# An antibody Fv against a bacterial restriction endonuclease

A tyrosine stands near the start of the target's first helix, with a proline on one side and a glutamate on the other. The target is a bacterial restriction endonuclease, and the binder is an antibody Fv placed over this helix and its surroundings. All structures here are computed, and every verdict on binding is a prediction drawn from a modelled interface, not a measurement.

Target: MVSLNPYEFQDLIAFLLDGMGYHISEVAQKGPDGGVDIIAYTDPLGAQQPRILVQVKHKPETSIPPAEIQQLAGAMKRPSDVGIFATSGNFSSNAKKEARNSGQHIELIDFGRLIDLWQEHYQDLSDEQKNILPLHPIYFLGSNE

Starting design: VH: EVQLVESGGGLIQPGGSLRLSCAASGFTVSSYYMSWVRQAPGKGLEWVSVITLTGLTFYADSVKGRFTISRDNSKNTLYLQMSSLRAEDTAVYYCARDPSRDSGYWGQGTMVTVSS VL: DIQMTQSPFTLSASVGDRVTITCRASQSVGSFLNWYQQKPGKAPKLLIYAASKLESGVPSRFSGSESGTDFTLTISSLQPEDFATYYCQQTYTLQYTFGQGTKVEIK

Modelled complex:
Amino acid sequence: MVSLNPYEFQDLIAFLLDGMGYHISEVAQKGPDGGVDIIAYTDPLGAQQPRILVQVKHKPETSIPPAEIQQLAGAMKRPSDVGIFATSGNFSSNAKKEARNSGQHIELIDFGRLIDLWQEHYQDLSDEQKNILPLHPIYFLGSNE
Amino acid sequence: EVQLVESGGGLIQPGGSLRLSCAASGFTVSSYYMSWVRQAPGKGLEWVSVITLTGLTFYADSVKGRFTISRDNSKNTLYLQMSSLRAEDTAVYYCARDPSRDSGYWGQGTMVTVSS
Amino acid sequence: DIQMTQSPFTLSASVGDRVTITCRASQSVGSFLNWYQQKPGKAPKLLIYAASKLESGVPSRFSGSESGTDFTLTISSLQPEDFATYYCQQTYTLQYTFGQGTKVEIK
């Protein structure tokens, strides 16, 4: 995890979303002002709502402040837009309040939740996608007790 | 037994075009960031281009607009399409796997000479 | 664009010497820093990745360290086969910038 640069971390999030069944429409080449890192939809054509706007921050030892949540909310121009903010760190309590009190649907994925989702959906990833963060199973001896 | 084999180098006139290939074996090219790196005779290493897992492409300023990196997953092959070649593009061109995480895998290089 | 400034450009040392090569990044690159060895006519060989992690099969006399934007490759006891040119490379951004190289000459 710490061995991923910011662009590799963004790819990890895109692969997670793909493994969860979302369809990635766009991954940003450059992080434009007011823009988001990933655009996804629930259908392959992007013909159905919601449009999903994803912001990604690779800051393993940093709490995301509320201003970052406000920036994502500002990019969500359509009433049906859903926001996802993913970080390799955590969210400050004020950032969590900002997301909760927003009139818009914004989901927060901190490092712990990210790892849980990656583990849960790992088998839905292609072998190529798994390589960015390989999981090694821990085997336990079974018993007939 | 990861192997990377570059080909397609040669002598070309200024303004010409050339496509380099990097055939990979022992791994799938789409599973790794793949790069082209070049080295002019007697000079140091210069990164040229990278393609990411999601297919984003990045280029050194010296080649931006003239070179295009791509891959063909069905052939497990990385490409560098070079156009508007200049004398300063003369170099050995290497392909390399995933420079940011543990890249110990480089090809042997292919020589490109741009000379009138 | 991140510049990697490597020093010295050339050094001469005797077998058994401790050799230190430095590389300074123009801005923070975290631990995203590789060290390579290149012998004449050969492709570069990875020695150190993530600033300090030794690549498999590389002798333990090689080590890497970091302090802020300064990175160091150390060869604790120089051997005849260590005659080569050494490069640092940042891998924090996708431009993967190299230092200018350090040629190590064995006396």
């Amino acid at each position: 995890m710490v061995s991923l640069n910011p662009y590799e971390f963004q790819d990890l999030i895109a692969f997670l979303l793909d493994g969860m069944g979302y369809h990635i429409s766009e991954v940003a080449q450059k992080g434009p002002d007011g823009g988001v890192d990933i655009i996804a939809y629930t259908d392959p054509l992007g013909a159905q709502q919601p449009r999903i706007l994803v912001q990604v921050k690779h800051k393993p030892e940093t709490s995301i402040p509320p201003a970052e949540i406000q920036q994502l909310a500002g990019a969500m121009k359509r009433p049906s837009d859903v926001g996802i903010f993913a970080t390799s760190g955590n969210f400050s309590s004020n950032a969590k309040k900002e997301a909760r009190n927003s009139g818009q649907h914004i989901e927060l994925i901190d490092f712990g939740r990210l790892i849980d989702l990656w583990q849960e959906h790992y088998q839905d990833l292609s072998d190529e996608q798994k390589n960015i963060l390989p999981l090694h199973p821990i085997y336990f001896l079974g018993s007939n007790e | 037994e990861v192997q990377l084999v570059e080909s397609g180098g040669g002598l070309i006139q200024p303004g010409g075009s050339l496509r380099l290939s990097c055939a990979a074996s022992g791994f799938t090219v789409s599973s790794y960031y793949m790069s082209w790196v070049r080295q002019a005779p007697g000079k140091g290493l210069e990164w040229v281009s990278v393609i990411t897992l999601t297919g984003l492409t990045f280029y050194a300023d010296s080649v931006k607009g003239r070179f295009t990196i791509s891959r063909d997953n069905s052939k497990n092959t990385l490409y560098l399409q070079m156009s508007s070649l200049r004398a300063e593009d003369t170099a050995v061109y290497y392909c390399a796997r995933d420079p940011s995480r543990d890249s110990g895998y480089w090809g042997q290089g292919t020589m490109v000479t741009v000379s009138s | 664009d991140i510049q990697m400034t490597q020093s010295p450009f050339t050094l001469s040392a005797s077998v058994g010497d401790r050799v230190t090569i430095t590389c300074r990044a123009s801005q923070s690159v975290g631990s995203f820093l590789n060290w390579y060895q290149q012998k004449p006519g050969k492709a570069p060989k990875l020695l150190i990745y993530a600033a300090s992690k030794l690549e498999s099969g590389v002798p333990s006399r090689f080590s890497g360290s970091e302090s802020g934007t300064d990175f160091t490759l150390t060869i604790s006891s120089l051997q005849p086969e260590d005659f080569a040119t050494y490069y640092c490379q940042q891998t924090y951004t996708l431009q993967y910038t190299f230092g200018q190289g350090t040629k190590v000459e064995i006396k």

Numbering is sequential along each chain, and binder residues are marked heavy or light. At the outset the heavy loops cover target E8, D11 and F15 and reach V27 to Q29, E128, N131 and I132. The light loops follow the target from S3 to Y7. Each trial modifies the template, meaning the best design so far.

## Trial 1: light T to N at position 91

Light T91 hydrogen bonds to target N5 through its backbone. With N here, the binder is predicted to grip the target worse, so T stays. The variant has no dependable pose, but the branched threonine may help hold that backbone in place.

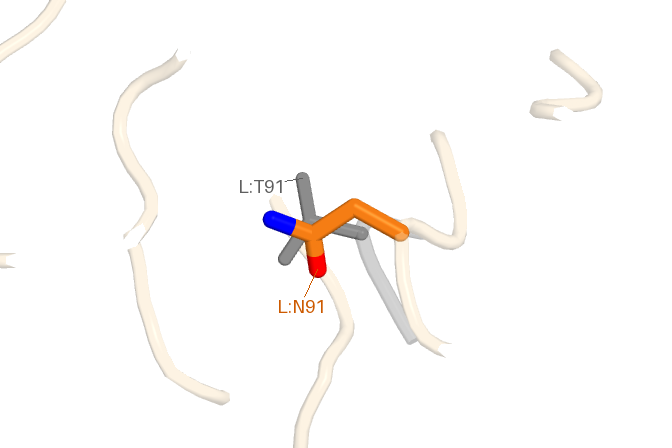
Light T to N at position 91, with the old side chain gray and the new one orange, and no target residue (otherwise blue) near enough to draw. In every panel, a dashed line is a polar contact in that particular model; a bond that most other predictions lack is treated as absent in the text.

## Trial 2: light Y to N at position 92

Light Y92 rests against target P6. In the model, the N variant seems to bind far less strongly than the template and is dropped. Its contacts are uncertain, though aromatic rings pair well with proline, and a small amide probably offers too little surface.

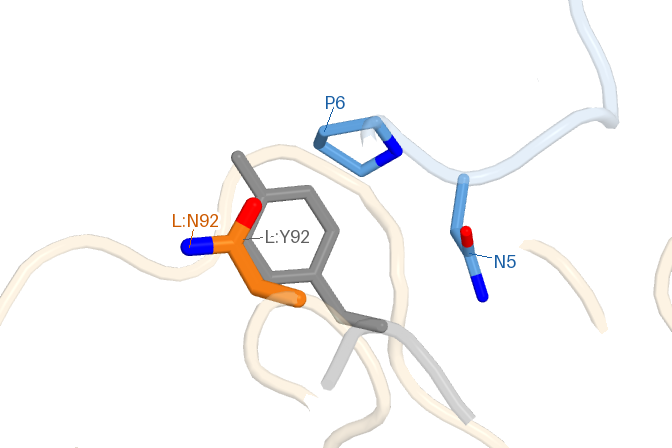
Light Y to N at position 92, beside target N5 and P6.

## Trial 3: heavy S to T at position 30 and T to G at 57, light F to M at 32

Heavy S30 grazes target E128, the heavy T57 backbone hydrogen bonds to target Q29, and light F32 lies across target S3, L4 and N5. These swaps make for a much worse predicted binder, with no settled pose, and none is kept. Glycine may loosen its loop, or methionine may replace the ring poorly, but the effects cannot be separated.

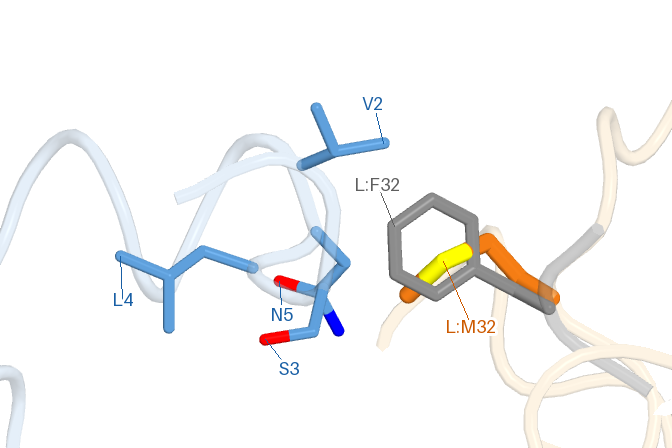
Light F to M at position 32, laid onto the template's pose by target V2 to N5.

## Trial 4: heavy S to H at position 100

Heavy S100 hydrogen bonds to target E8. Following the swap to H, predicted binding is reduced, and S remains. No reliable contacts emerge, but a small hydroxyl probably fits beside the carboxylate more easily than an imidazole.

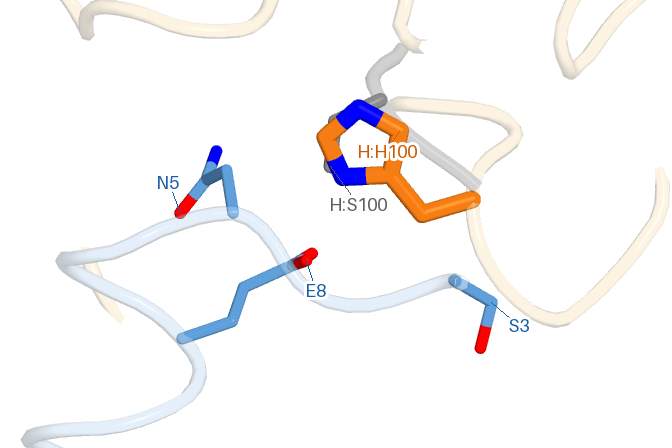
Heavy S to H at position 100, with target S3, N5 and E8.

## Trial 5: heavy L to F at position 56, D to R at 98 and S to G at 100

Heavy L56 lies along target V27 to Q29. Heavy D98 sits near the like charge of target E8, to which heavy S100 bonds. With these swaps, the binder is expected to grip far worse, and the template stands.

The model cannot place the variant reliably. Reversing a charge beside glutamate looks sensible, but any benefit may be lost to added bulk or the missing hydroxyl.

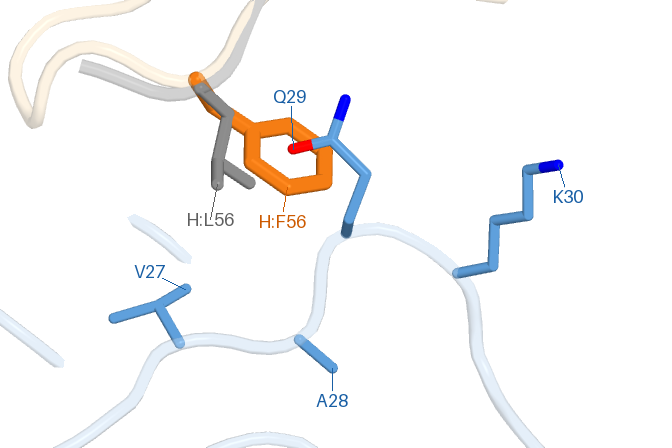
Heavy L to F at position 56, laid onto the template's pose by target V27 to K30.

## Trial 6: heavy R to N at position 101

Heavy R101 leans on target E8 and hydrogen bonds to the backbone of target N131 and I132. The modelled N variant appears to bind far less strongly than the template, so R is retained. No trustworthy pose results. Asparagine presumably lacks the reach to bridge the two helices, and it brings no positive charge to this acidic patch.

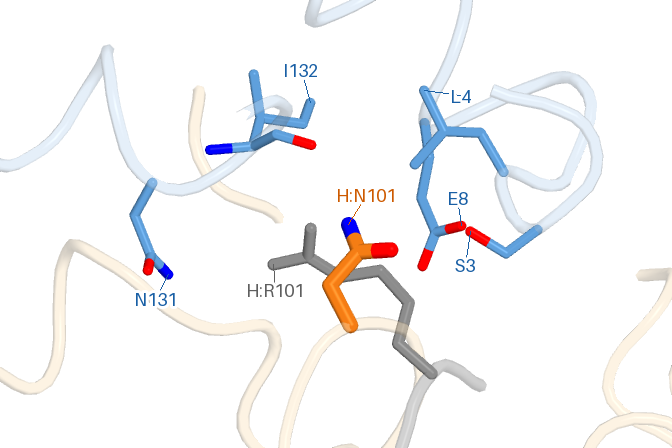
Heavy R to N at position 101, laid onto the template's pose near target E8, N131 and I132.

## Trial 7: heavy S to Y at position 100 and R to I at 101, light L to F at 94

Heavy S100 and R101 both engage target E8, with the arginine also bonding to target N131 and I132, while light L94 touches target Y7. Together the swaps make for a far worse predicted binder and are discarded. The pose is unresolved. Losing arginine could be enough, given trial 6, though either new ring might also crowd the site.

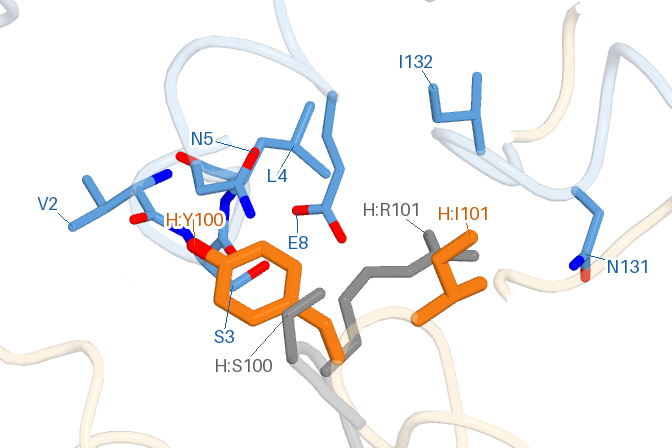
Heavy S to Y at position 100 and R to I at 101, laid onto the template's pose near target E8, N131 and I132.

## Trial 8: light F to L at position 32

Light F32 covers target S3 to N5. Following the swap to L, computed binding is sharply reduced, and F stays. There is no firm pose to inspect, but hydrophobicity alone seems insufficient, and this stretch probably prefers a broad, flat ring.

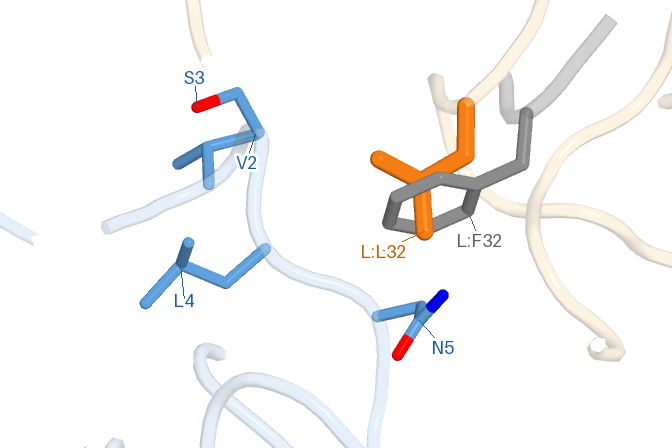
Light F to L at position 32, beside target V2 to N5.

## Trial 9: heavy L to I at position 53 and L to F at 56, light Y to F at 92

Heavy L53 nestles among target D11, F15 and I132, heavy L56 meets target V27 to Q29, and light Y92 meets target P6. With these swaps, the binder is predicted to grip worse, so none carries forward. Altered shape may matter, but without a credible pose the contacts cannot explain the loss.

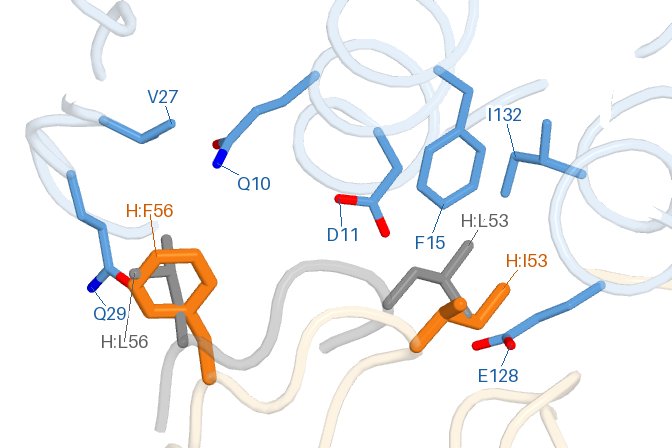
Heavy L to I at position 53 and L to F at 56, near target D11, F15, V27, Q29 and I132.

## Trial 10: heavy L to N at position 56

Heavy L56 rests along target V27, A28 and Q29. In the model, the N variant seems to bind more strongly than the template, and it takes over that role.

Heavy N56 still touches target Q29 and now hydrogen bonds to the backbone of target V27. This edge likely rewards a side chain that can satisfy exposed main-chain groups, which leucine cannot.

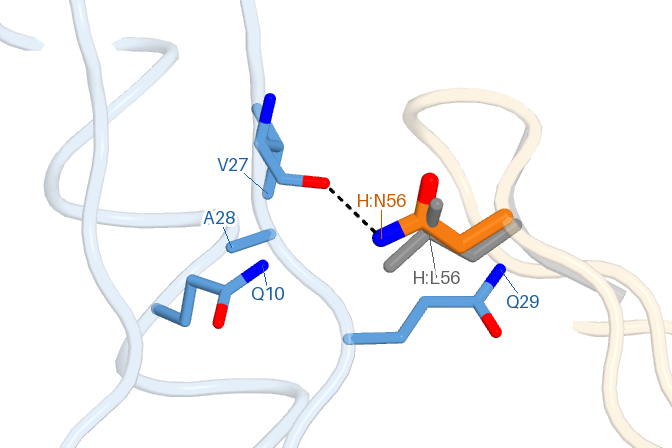
Heavy L to N at position 56, with target Q10 and V27 to Q29.

## Trial 11: light L to V at position 94

Light L94 sits against target Y7. The swap to V makes for a better predicted binder and joins the template. Valine keeps the contact, and neighbouring light T93 now meets target Y7 too, perhaps because the shorter side chain lets the loop settle closer.

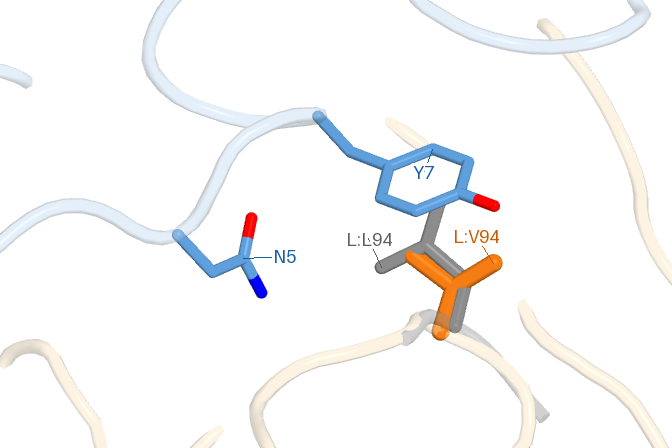
Light L to V at position 94, beside target N5 and Y7.

## Trial 12: heavy T to I at position 57, light F to L at 32 and Y to Q at 92

The heavy T57 backbone bonds to target Q29, while light F32 and Y92 cover target S3 to P6. Following these swaps, predicted binding is greatly reduced, and the template is unchanged.

Heavy I57 preserves the backbone bond and light Q92 still meets target P6, but light L32 misses target L4. Light T93 also leaves target Y7, and a backbone bond from heavy S31 to target N131 disappears. The lost rings are the likely cause, especially as the light 32 swap fares badly alone.

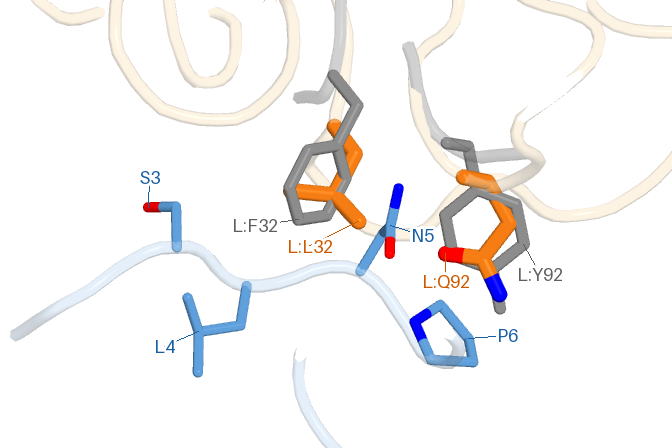
Light F to L at position 32 and Y to Q at 92, along target S3 to P6.

## Trial 13: heavy S to T at position 30 and Y to L at 33, light Y to N at 92

In this template heavy S30 hydrogen bonds to target E128, and light Y92 touches target P6. Heavy Y33 lies against target Y7, E8 and D11, bonding to D11 and to the backbone of the other two. With these swaps, the binder is expected to grip worse, and they are set aside.

Heavy T30 keeps its bond, but heavy L33 merely touches target N5 and E8, and light N92 only brushes target P6 and Y7. Losing the tyrosines probably drives the decline. Contacts shift elsewhere, including a new backbone bond from heavy S100 to target S3, which may soften it.

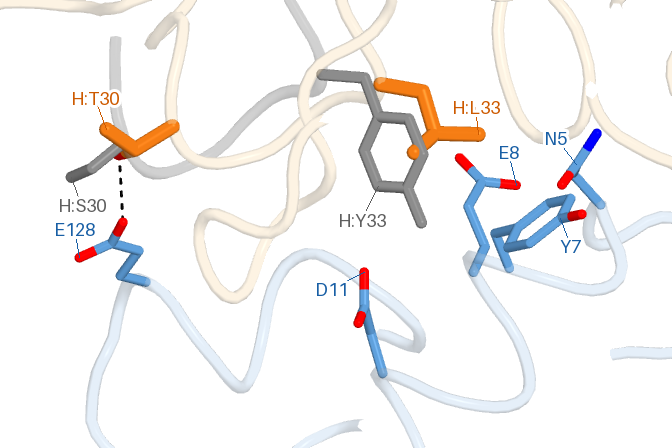
Heavy Y to L at position 33 and S to T at 30, with target N5, Y7, E8, D11 and E128.

## Trial 14: heavy N to T at position 56 and D to S at 98, light V to P at 94

Heavy N56 here bonds to the backbone of target A28 and touches Q29. Heavy D98 lies near target E8, and light V94 meets target Y7. The modelled variant appears to bind less strongly than the template and is not kept.

Heavy T56 and light P94 still touch target Q29 and Y7, but the backbone bond is gone, and heavy Y33 no longer rests against target Y7. Heavy S98 scarcely reaches target E8. Any relief of charge repulsion seems outweighed by these losses.

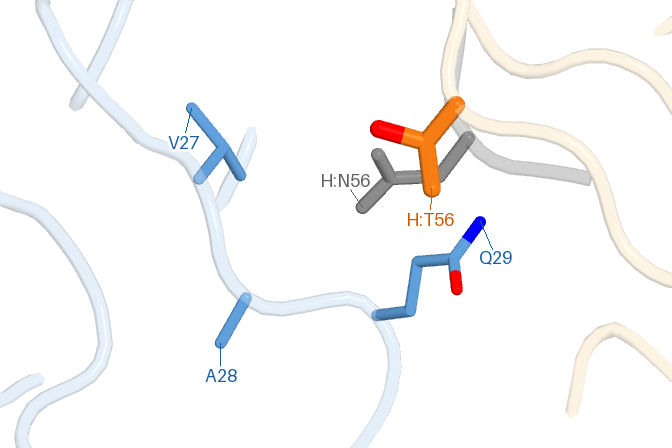
Heavy N to T at position 56, beside target V27 to Q29.

## Trial 15: heavy R to Y at position 101

Heavy R101 now lies against target E8 and I132 and bonds to the backbone of target N131. The swap to Y makes for a much worse predicted binder, so R stays. No clear pose emerges, but a large neutral ring apparently cannot replace a flexible, positive hydrogen bond donor.

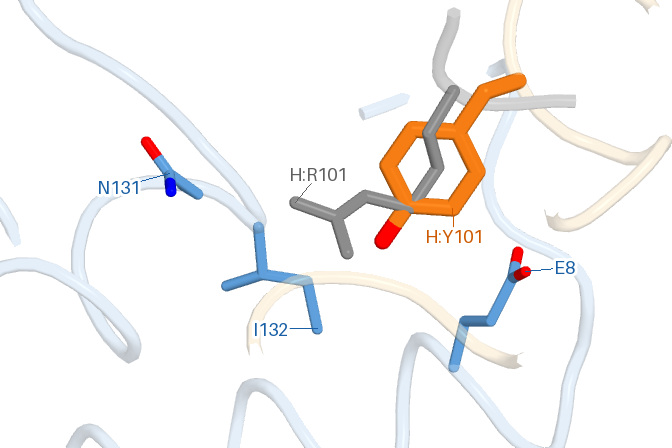
Heavy R to Y at position 101, with target E8, N131 and I132.

## Trial 16: heavy F to Y at position 58, light G to E at 30 and T to D at 93

Heavy F58 contacts target Y7 and Q29, light T93 touches target Y7, and light G30 has no lasting contact. Following these swaps, predicted binding is enhanced, and all three enter the template.

Heavy Y58 keeps the ring contacts and adds a hydrogen bond to the backbone of target K30. Light D93 both touches and hydrogen bonds to target Y7, while light E30 finds no steady partner. The new bonds plausibly explain the gain, though no swap is tested alone.

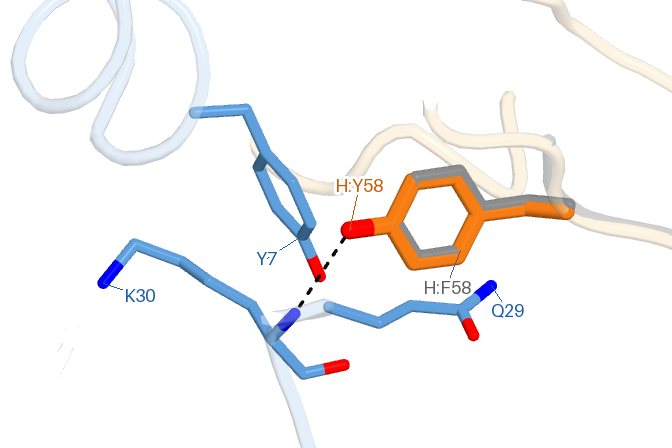
Heavy F to Y at position 58, with target Y7, Q29 and K30.

## Trial 17: heavy R to N at position 101

In the updated template, heavy R101 still spans target E8, N131 and I132. With N here, the binder is predicted to grip far worse, and R is retained. The pose is again uncertain, and the gains elsewhere seem unable to cover for the lost bridge.

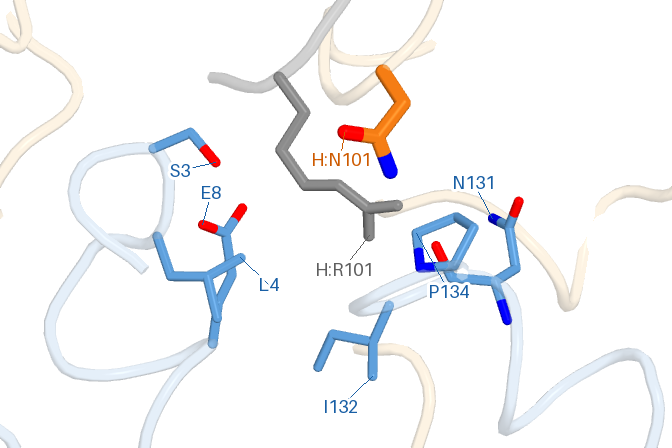
Heavy R to N at position 101, laid onto the template's pose near target E8, N131, I132 and P134.

## The final design

The best design comes from trial 16 and is predicted to bind far better than the start. It carries heavy L to N at position 56 and F to Y at 58, with light G to E at 30, T to D at 93 and L to V at 94.

Final design: VH: EVQLVESGGGLIQPGGSLRLSCAASGFTVSSYYMSWVRQAPGKGLEWVSVITLTGNTYYADSVKGRFTISRDNSKNTLYLQMSSLRAEDTAVYYCARDPSRDSGYWGQGTMVTVSS VL: DIQMTQSPFTLSASVGDRVTITCRASQSVESFLNWYQQKPGKAPKLLIYAASKLESGVPSRFSGSESGTDFTLTISSLQPEDFATYYCQQTYDVQYTFGQGTKVEIK

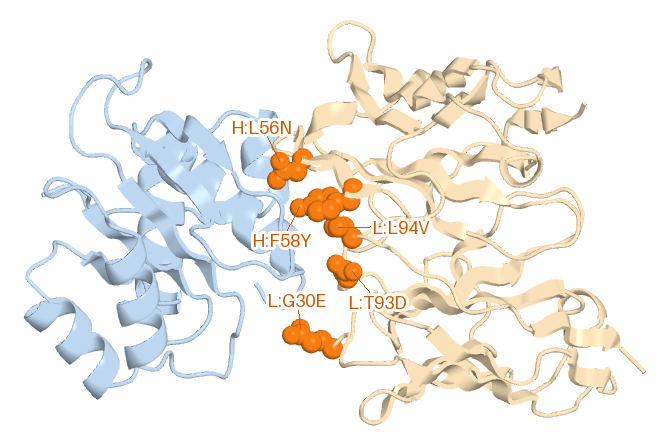
The final complex, with the target pale blue, the binder pale orange and side chains that differ from the start as orange spheres.

## What this target wants

At the acidic helix, the predictions favor a long, positive heavy R101 linking target E8 to N131 and I132, beside a small, polar heavy S100. Heavy Y33, L53 and T54 surround target D11, although no trial isolates them. Along target S3 to P6, the predictions favor aromatic light F32 and Y92, with threonine at light 91.

The predicted gains lie around this core. Heavy N56 and Y58 offer hydrogen bonds to the target backbone between V27 and K30, while a compact light V94 and a hydrogen-bonding light D93 suit target Y7. Heavy Y58 and light D93 are supported only as a group with light E30.

The predictions argue against replacing the heavy arginine, enlarging heavy 100, or trading the light-chain rings for aliphatic or small polar side chains. They favor keeping that core and adding polar groups where the target has a partner within reach.